Minibinder designs against a sigma-70 region 2 protein

The target is an RNA polymerase sigma-70 region 2 domain-containing protein from the Parcubacteria group.

Target sequence: MSSFDENNISERKLVREAAVNQTARQQLRKELLPYVVRATKEFMQSRDISKHRERELVEVGMASFNRIFNIYLKNSGDRDDEEGHFYAYYIWWMRQAIVAYLK

Starting binder sequence: NKLPPGYYRLERLIIRNGYLVAVARNDDGKVRRVVIAPLKHPLADEIAEEVYKRMPKRVYLPDVPAFVNKVFNVLEEILEELQ

In silico complex, binder last:
């Protein structure tokens, strides 16, 4: 059994707890950061963006955490047989925020 | 033709409730459905099919973020081409 199944269960549980608990929300933000860093690096590489801008763009990607999370809670339907819903949602909108920032 | 551990065959990309979703299956018959992006577009089904055509058909799903980012790159290319 791969650790992926356990990570998906942990993601769903943490997202639900973060909706009503500030400590869980801070934890979700902390656990999200490595994914944002990784996604930002991959985005920058694909667009030939200077590595010196990594910290700047990661900060842009994390700046809207509470707003994106709250919108996610209002608009998302979840299915038990689907994986990675919140993290994919976040990284997609983070990429759009970075694109808008770099205009 | 056996897949290494952790690898899945990407069977299709579909649109479900305004989201792009990947459906993949391993050699044990386990199906995984991975939500990738919100996609509300008049041509969403055609876009999903084009993403499928451009994606590698063997994907390593224990690393979901790597997979999803690769799909994002393809999806962004297609959307840019449609402008």
């Amino acid at each position: 059994m791969s650790s992926f199944d356990e990570n998906n269960i942990s993601e769903r549980k943490l997202v639900r707890e973060a909706a009503v608990n500030q400590t869980a929300r801070q934890q979700l933000r902390k656990e999200l950061l490595p994914y944002v860093v990784r996604a930002t690096k991959e985005f920058m590489q694909s667009r030939d963006i200077s590595k010196h801008r990594e910290r700047e763009l990661v900060e842009v990607g994390m700046a809207s955490f509470n707003r994106i999370f709250n919108i996610y809670l209002k608009n998302s339907g979840d299915r038990d047989d689907e994986e990675g819903h919140f993290y994919a949602y976040y990284i997609w909108w983070m990429r759009q925020a970075i694109v808008a920032y770099l205009k | 033709n056996k897949l290494p551990p952790g690898y899945y065959r990407l069977e299709r990309l579909i649109i479900r409730n305004g989201y792009l979703v990947a459906v993949a299956r391993n050699d044990d018959g386990k199906v995984r459905r991975v939500v990738i992006a919100p996609l509300k577009h008049p041509l969403a089904d055609e876009i999903a099919e084009e993403v499928y055509k451009r994606m590698p058909k063997r994907v390593y799903l224990p690393d979901v973020p790597a997979f999803v980012n690769k799909v994002f790159n393809v999806l962004e290319e297609i959307l840019e081409e449609l402008q």

All structures and binding outcomes here are computed rather than measured.

The first design carries p.Asn17Arg, at a binder loop residue with no stable target contact. Applied to this binder, the substitution is predicted to be about neutral for binding. Arg17 only grazes target Arg79, probably too little to matter, and the starting design remains the current lead.

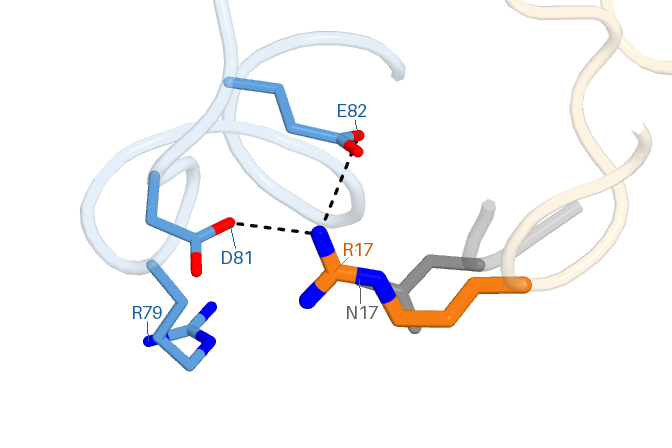
p.Asn17Arg with target Arg79, Asp81 and Glu82; the old side chain is gray, the new one orange and target residues blue. Each close-up shows one of several predicted models, with close polar atoms joined by dashes; the discussion ignores those that don't recur across predictions.

The next design, p.Asn17Arg + p.Pro62Gly, also replaces a loop proline that brushes target Phe4. By prediction, the pair is a gain for binding and becomes the current lead. Gly62 makes no lasting contact, Arg17 grazes target Asp78, binder Arg16 gains a salt bridge to target Asp81, and binder Pro65 meets target Tyr87. Since Arg17 alone is neutral, glycine seems to matter, perhaps by letting its loop settle differently.

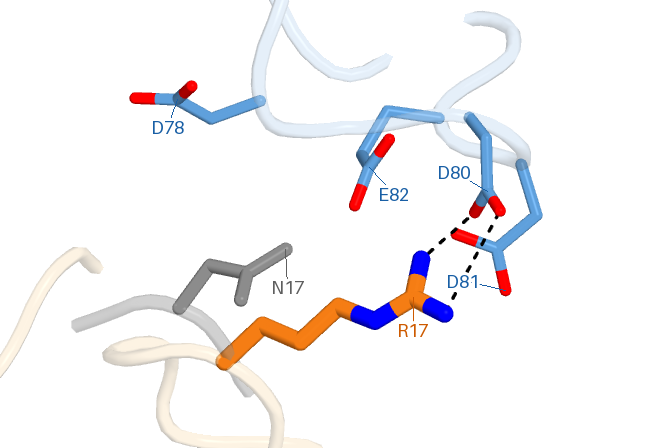
p.Asn17Arg with target Asp78, Asp80, Asp81 and Glu82.

In p.Pro38Asp + p.Glu76Lys, the original strand proline rests on target Tyr89, Trp92 and Trp93, while the helix glutamate pairs with target Arg47 and Arg95, touches Trp92 and hydrogen-bonds to Gln96. Carrying both substitutions, the binder forms a weaker predicted interaction than the current lead. The pose shifts, Asp38 has no steady partner, and Lys76 pairs with target Glu42. Lost aromatic packing and charge reversal could each contribute.

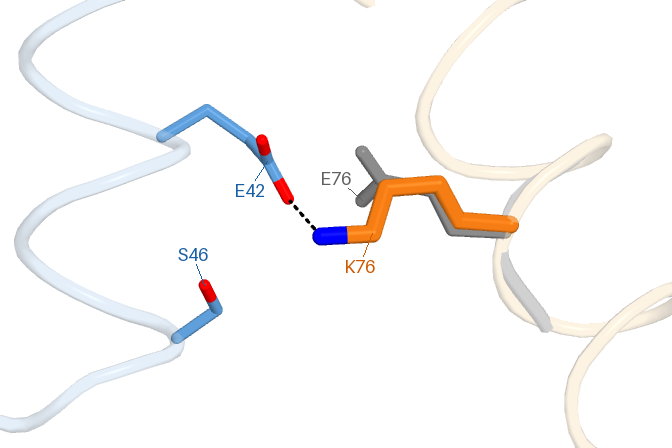
p.Glu76Lys with target Glu42 and Ser46, the old binder superposed on the new pose.

The substitution p.Ala37Arg replaces a strand alanine lying against target Trp92. As a variant of the current lead, it is predicted to be a far weaker binder. No reliable placement emerges, so its contacts are unknown; a long, charged side chain probably cannot fit where a methyl group meets the ring.

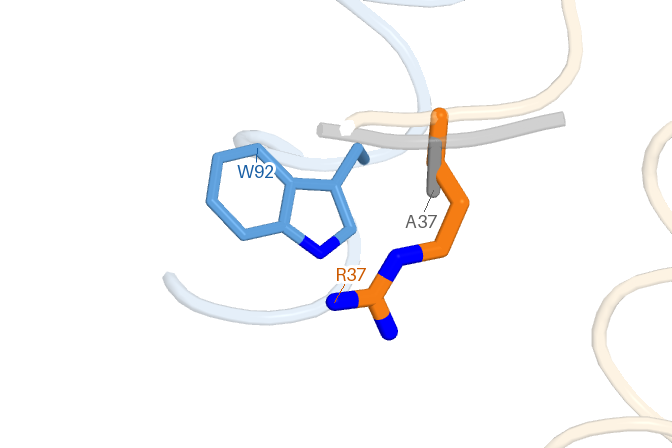
p.Ala37Arg with target Trp92.

With p.Glu76Asp, the binder shortens the acid that reaches target Arg47, Trp92, Arg95 and Gln96. The substitution is predicted to be detrimental to binding. Asp76 keeps only the salt bridge to Arg95, and binder Pro38 leaves target Trp93, suggesting that in this lead reach matters as well as charge.

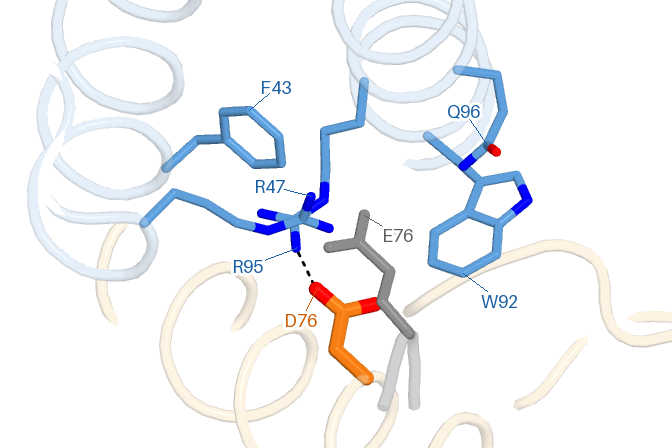
p.Glu76Asp with target Arg47, Trp92, Arg95 and Gln96.

The design p.Asn69Trp changes a helix residue that sits against target Ala39 and hydrogen-bonds to target Glu42. In the prediction, this is a loss for binding. Trp69 still touches Glu42 but gives up the hydrogen bond and the Ala39 contact. The large ring likely suits this site less well than a compact amide.

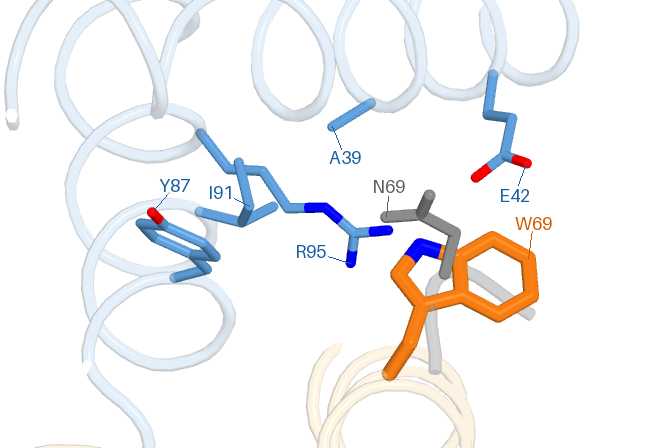
p.Asn69Trp with target Ala39, Glu42, Tyr87 and Arg95.

Next, p.Asp63Pro replaces a loop aspartate that forms a salt bridge with target Arg38. Carrying it, the binder has a far weaker modelled interaction than the current lead. Pro63 finds no stable partner, and binder Pro65 loses target Tyr87. The missing charge pair and a stiffer loop are both plausible causes.

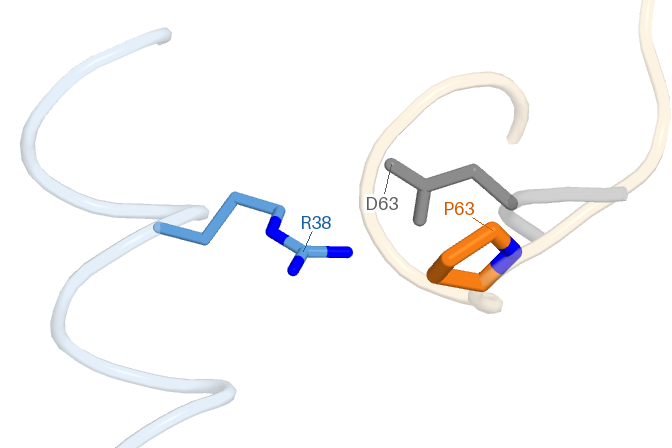
p.Asp63Pro with target Arg38, the old binder superposed on the new pose.

The substitution p.Asn73Leu changes a helix residue that hydrogen-bonds to target Arg95. This variant is predicted to be a far stronger binder and becomes the current lead. Leu73 only brushes target Ser46, and binder Tyr19 gains a hydrogen bond to target His85, while some packing on target Ile91, Trp92 and Trp93 is lost. These contacts do not explain so large a gain, though leucine's greater preference for helices may contribute.

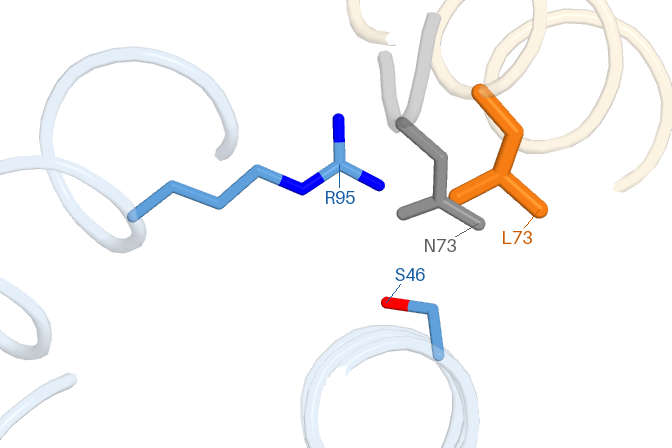
p.Asn73Leu with target Ser46 and Arg95.

In p.Arg17Tyr + p.Pro65Val, the outgoing arginine touches target Arg79 and hydrogen-bonds to the backbone of target Asp78, and the proline rests on target Tyr35 and Tyr87. Applied together, the substitutions are predicted to be highly detrimental to binding. Tyr17 keeps only the Arg79 contact, and Val65 meets target Tyr35 and Arg38. Losing the backbone bond, the Tyr87 packing or both may be responsible.

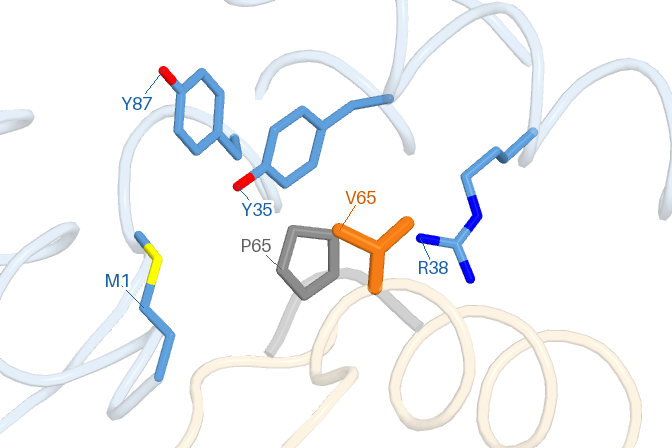
p.Pro65Val with target Tyr35, Arg38 and Tyr87.

The design p.Val64Lys alters a helix valine in light contact with target Glu83. As computed, it is a large loss for binding. Lys64 forms salt bridges with target Glu11 and Glu83, but the pose shifts and binder Pro65 and Val68 leave target Tyr87. The new charge pairs apparently cannot make up for the displaced packing.

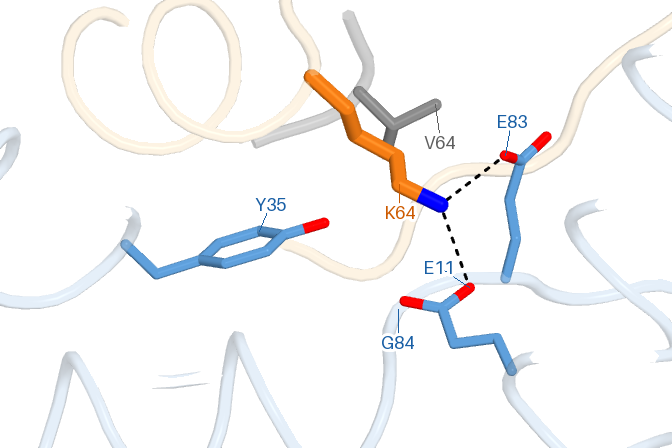
p.Val64Lys with target Glu11, Tyr35 and Glu83.

With p.Asn69Gln, the binder lengthens an amide that now hydrogen-bonds to target Glu42 and Tyr87. The resulting interaction is predicted to be far weaker than that of the current lead. Gln69 touches Glu42 but bonds to target Arg95 instead. As with tryptophan here, a larger side chain seems unable to reproduce asparagine's hydrogen-bond geometry.

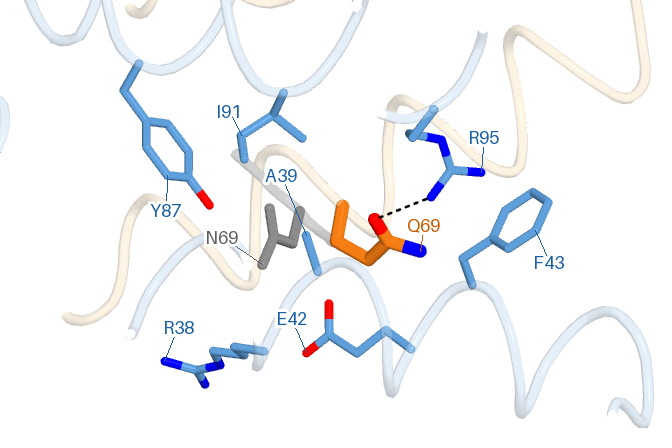
p.Asn69Gln with target Glu42, Tyr87 and Arg95.

The pair p.Arg33Glu + p.Val35Glu changes strand residues that both touch target Glu82 and form backbone hydrogen bonds with target Glu83; the valine also meets target His85 and Ala88. This variant is expected to be a far weaker binder than the current lead. It cannot be placed with confidence. Repulsion from the target's acidic loop is a likely reason, though neither substitution is tested alone.

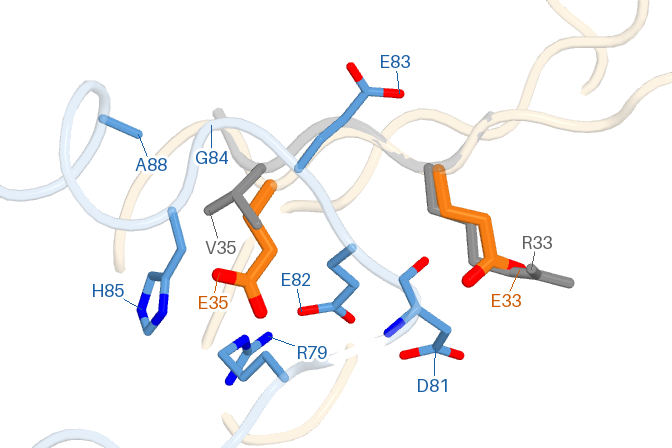
p.Arg33Glu + p.Val35Glu, superposed on the earlier pose, with target Asp81, Glu82, Glu83 and His85.

In p.Tyr19Phe + p.Leu73Ala, the original strand tyrosine lies against target Arg79 and His85 and hydrogen-bonds to the latter, while the leucine grazes target Ser46. Applied to this binder, the pair is predicted to be very harmful to binding. Phe19 rests on target His85 and Tyr89 without the hydrogen bond, and Ala73 has no stable contact. Either the missing hydroxyl or the smaller helix side chain could account for this.

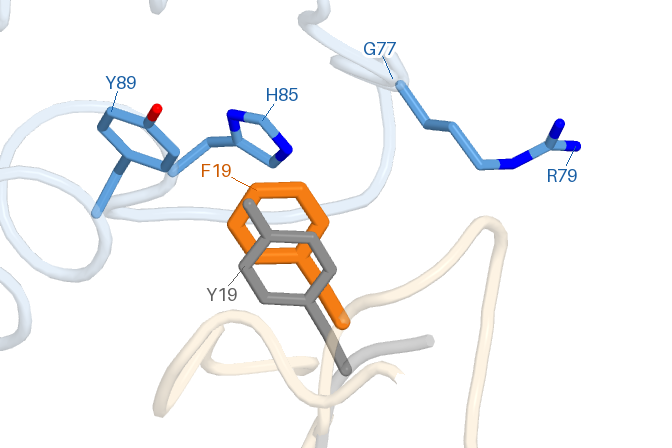
p.Tyr19Phe with target Arg79, His85 and Tyr89.

The substitution p.Phe72Trp enlarges a helix residue lying against target Trp92 and Arg95. By prediction, it is a large loss for binding. Trp72 contacts target Ile91 and Trp92, while the hydrogen bonds from binder Asn69 to target Glu42 and binder Tyr19 to target His85 disappear. The extra bulk may nudge the interface out of alignment.

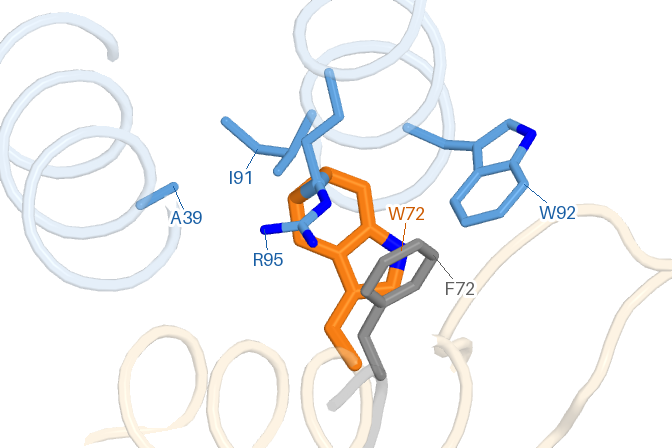
p.Phe72Trp with target Ala39, Ile91, Trp92 and Arg95.

The design p.Phe72Gln exchanges that same ring, against target Trp92 and Arg95, for an amide. Carrying it, the binder forms a stronger predicted interaction, and this design becomes the current lead. Gln72 still touches Trp92 and hydrogen-bonds to target Arg95 and the backbone of target Ala88. Binder Tyr19 and Pro38 also gain contact with target Tyr89. A slimmer, polar side chain probably satisfies groups that neither ring does.

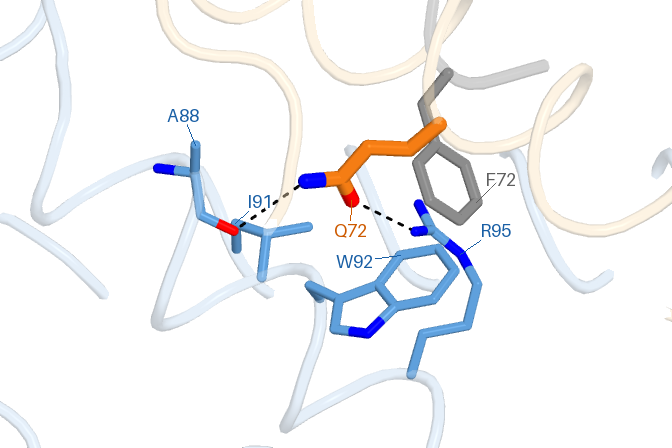
p.Phe72Gln with target Ala88, Ile91, Trp92 and Arg95.

In p.Val34Ile + p.Glu76Asp, the strand valine lightly touches target Glu83, and the glutamate now only hydrogen-bonds to target Gln96. This variant is predicted to bind about as well as the current lead and is not kept. Ile34 sits against Glu83, and Asp76 grazes target Trp92 and Arg95. Shortening the acid may cost less now that it holds no salt bridges, or isoleucine may offset a loss.

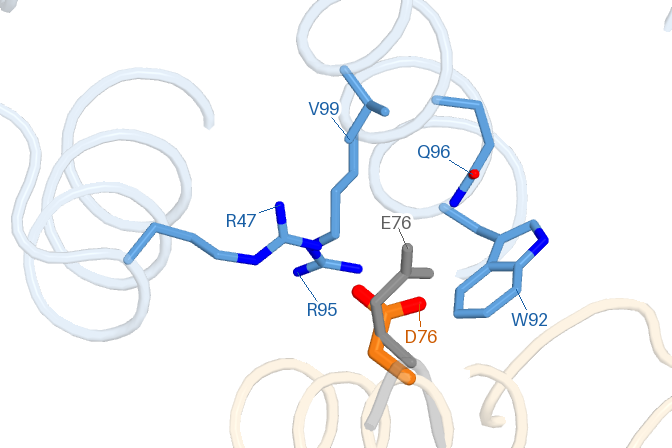
p.Glu76Asp with target Arg47, Trp92, Arg95 and Gln96.

The substitution p.Glu80Lys reverses a helix charge that pairs with target Arg47. Applied to this binder, it is predicted to be about neutral for binding, and the current lead stands. Lys80 sits near the like charge of Arg47, which suggests that this salt bridge near the binder's end contributes little.

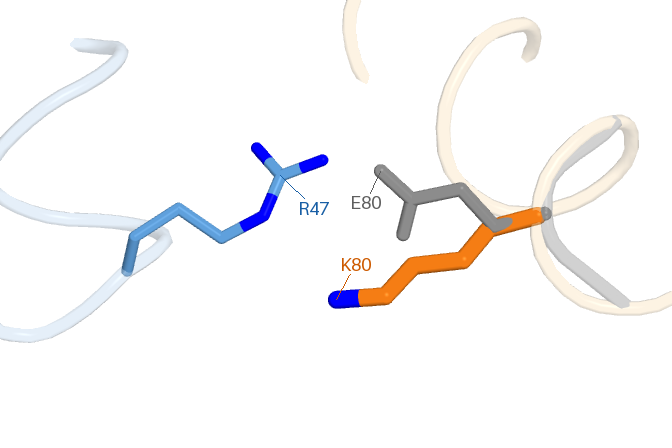
p.Glu80Lys with target Arg47.

The best design overall carries p.Asn17Arg + p.Pro62Gly + p.Phe72Gln + p.Asn73Leu. It is predicted to bind far better than the starting design, with a confidently modelled interface.

Final binder sequence: NKLPPGYYRLERLIIRRGYLVAVARNDDGKVRRVVIAPLKHPLADEIAEEVYKRMPKRVYLGDVPAFVNKVQLVLEEILEELQ

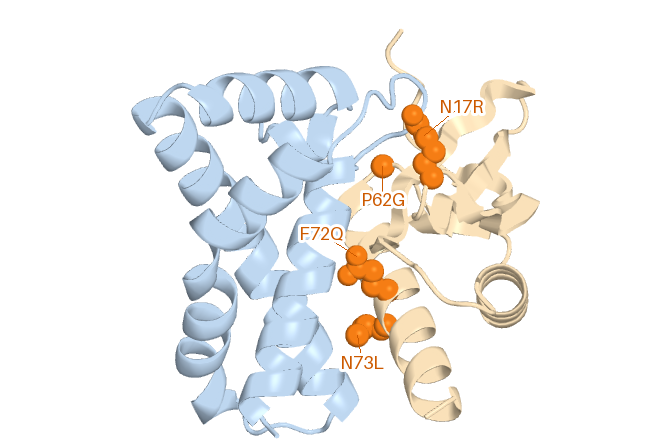
The final complex, with the target pale blue, the binder pale orange and the substituted side chains as orange spheres.

The predictions favor a binder whose strand pairs with the backbone of target Glu83 through Arg33 and Val35, with Arg16 and Arg32 facing the acidic loop and Tyr19 bonding to target His85. Compact, nonpolar binder residues suit the aromatic patches: Ala37 and Pro38 around target Trp92, and Pro65 and Val68 at target Tyr87. The loop before the binding helix does best with glycine at 62 and an acid at 63 for target Arg38. On that helix, the predictions favor asparagine at 69, glutamine at 72, leucine at 73 and, less firmly, glutamate at 76, while position 80 tolerates either charge.

They disfavor long basic side chains at binder positions 37 and 64, proline at 63, larger residues at 69, tryptophan at 72, and acids placed together at 33 and 35.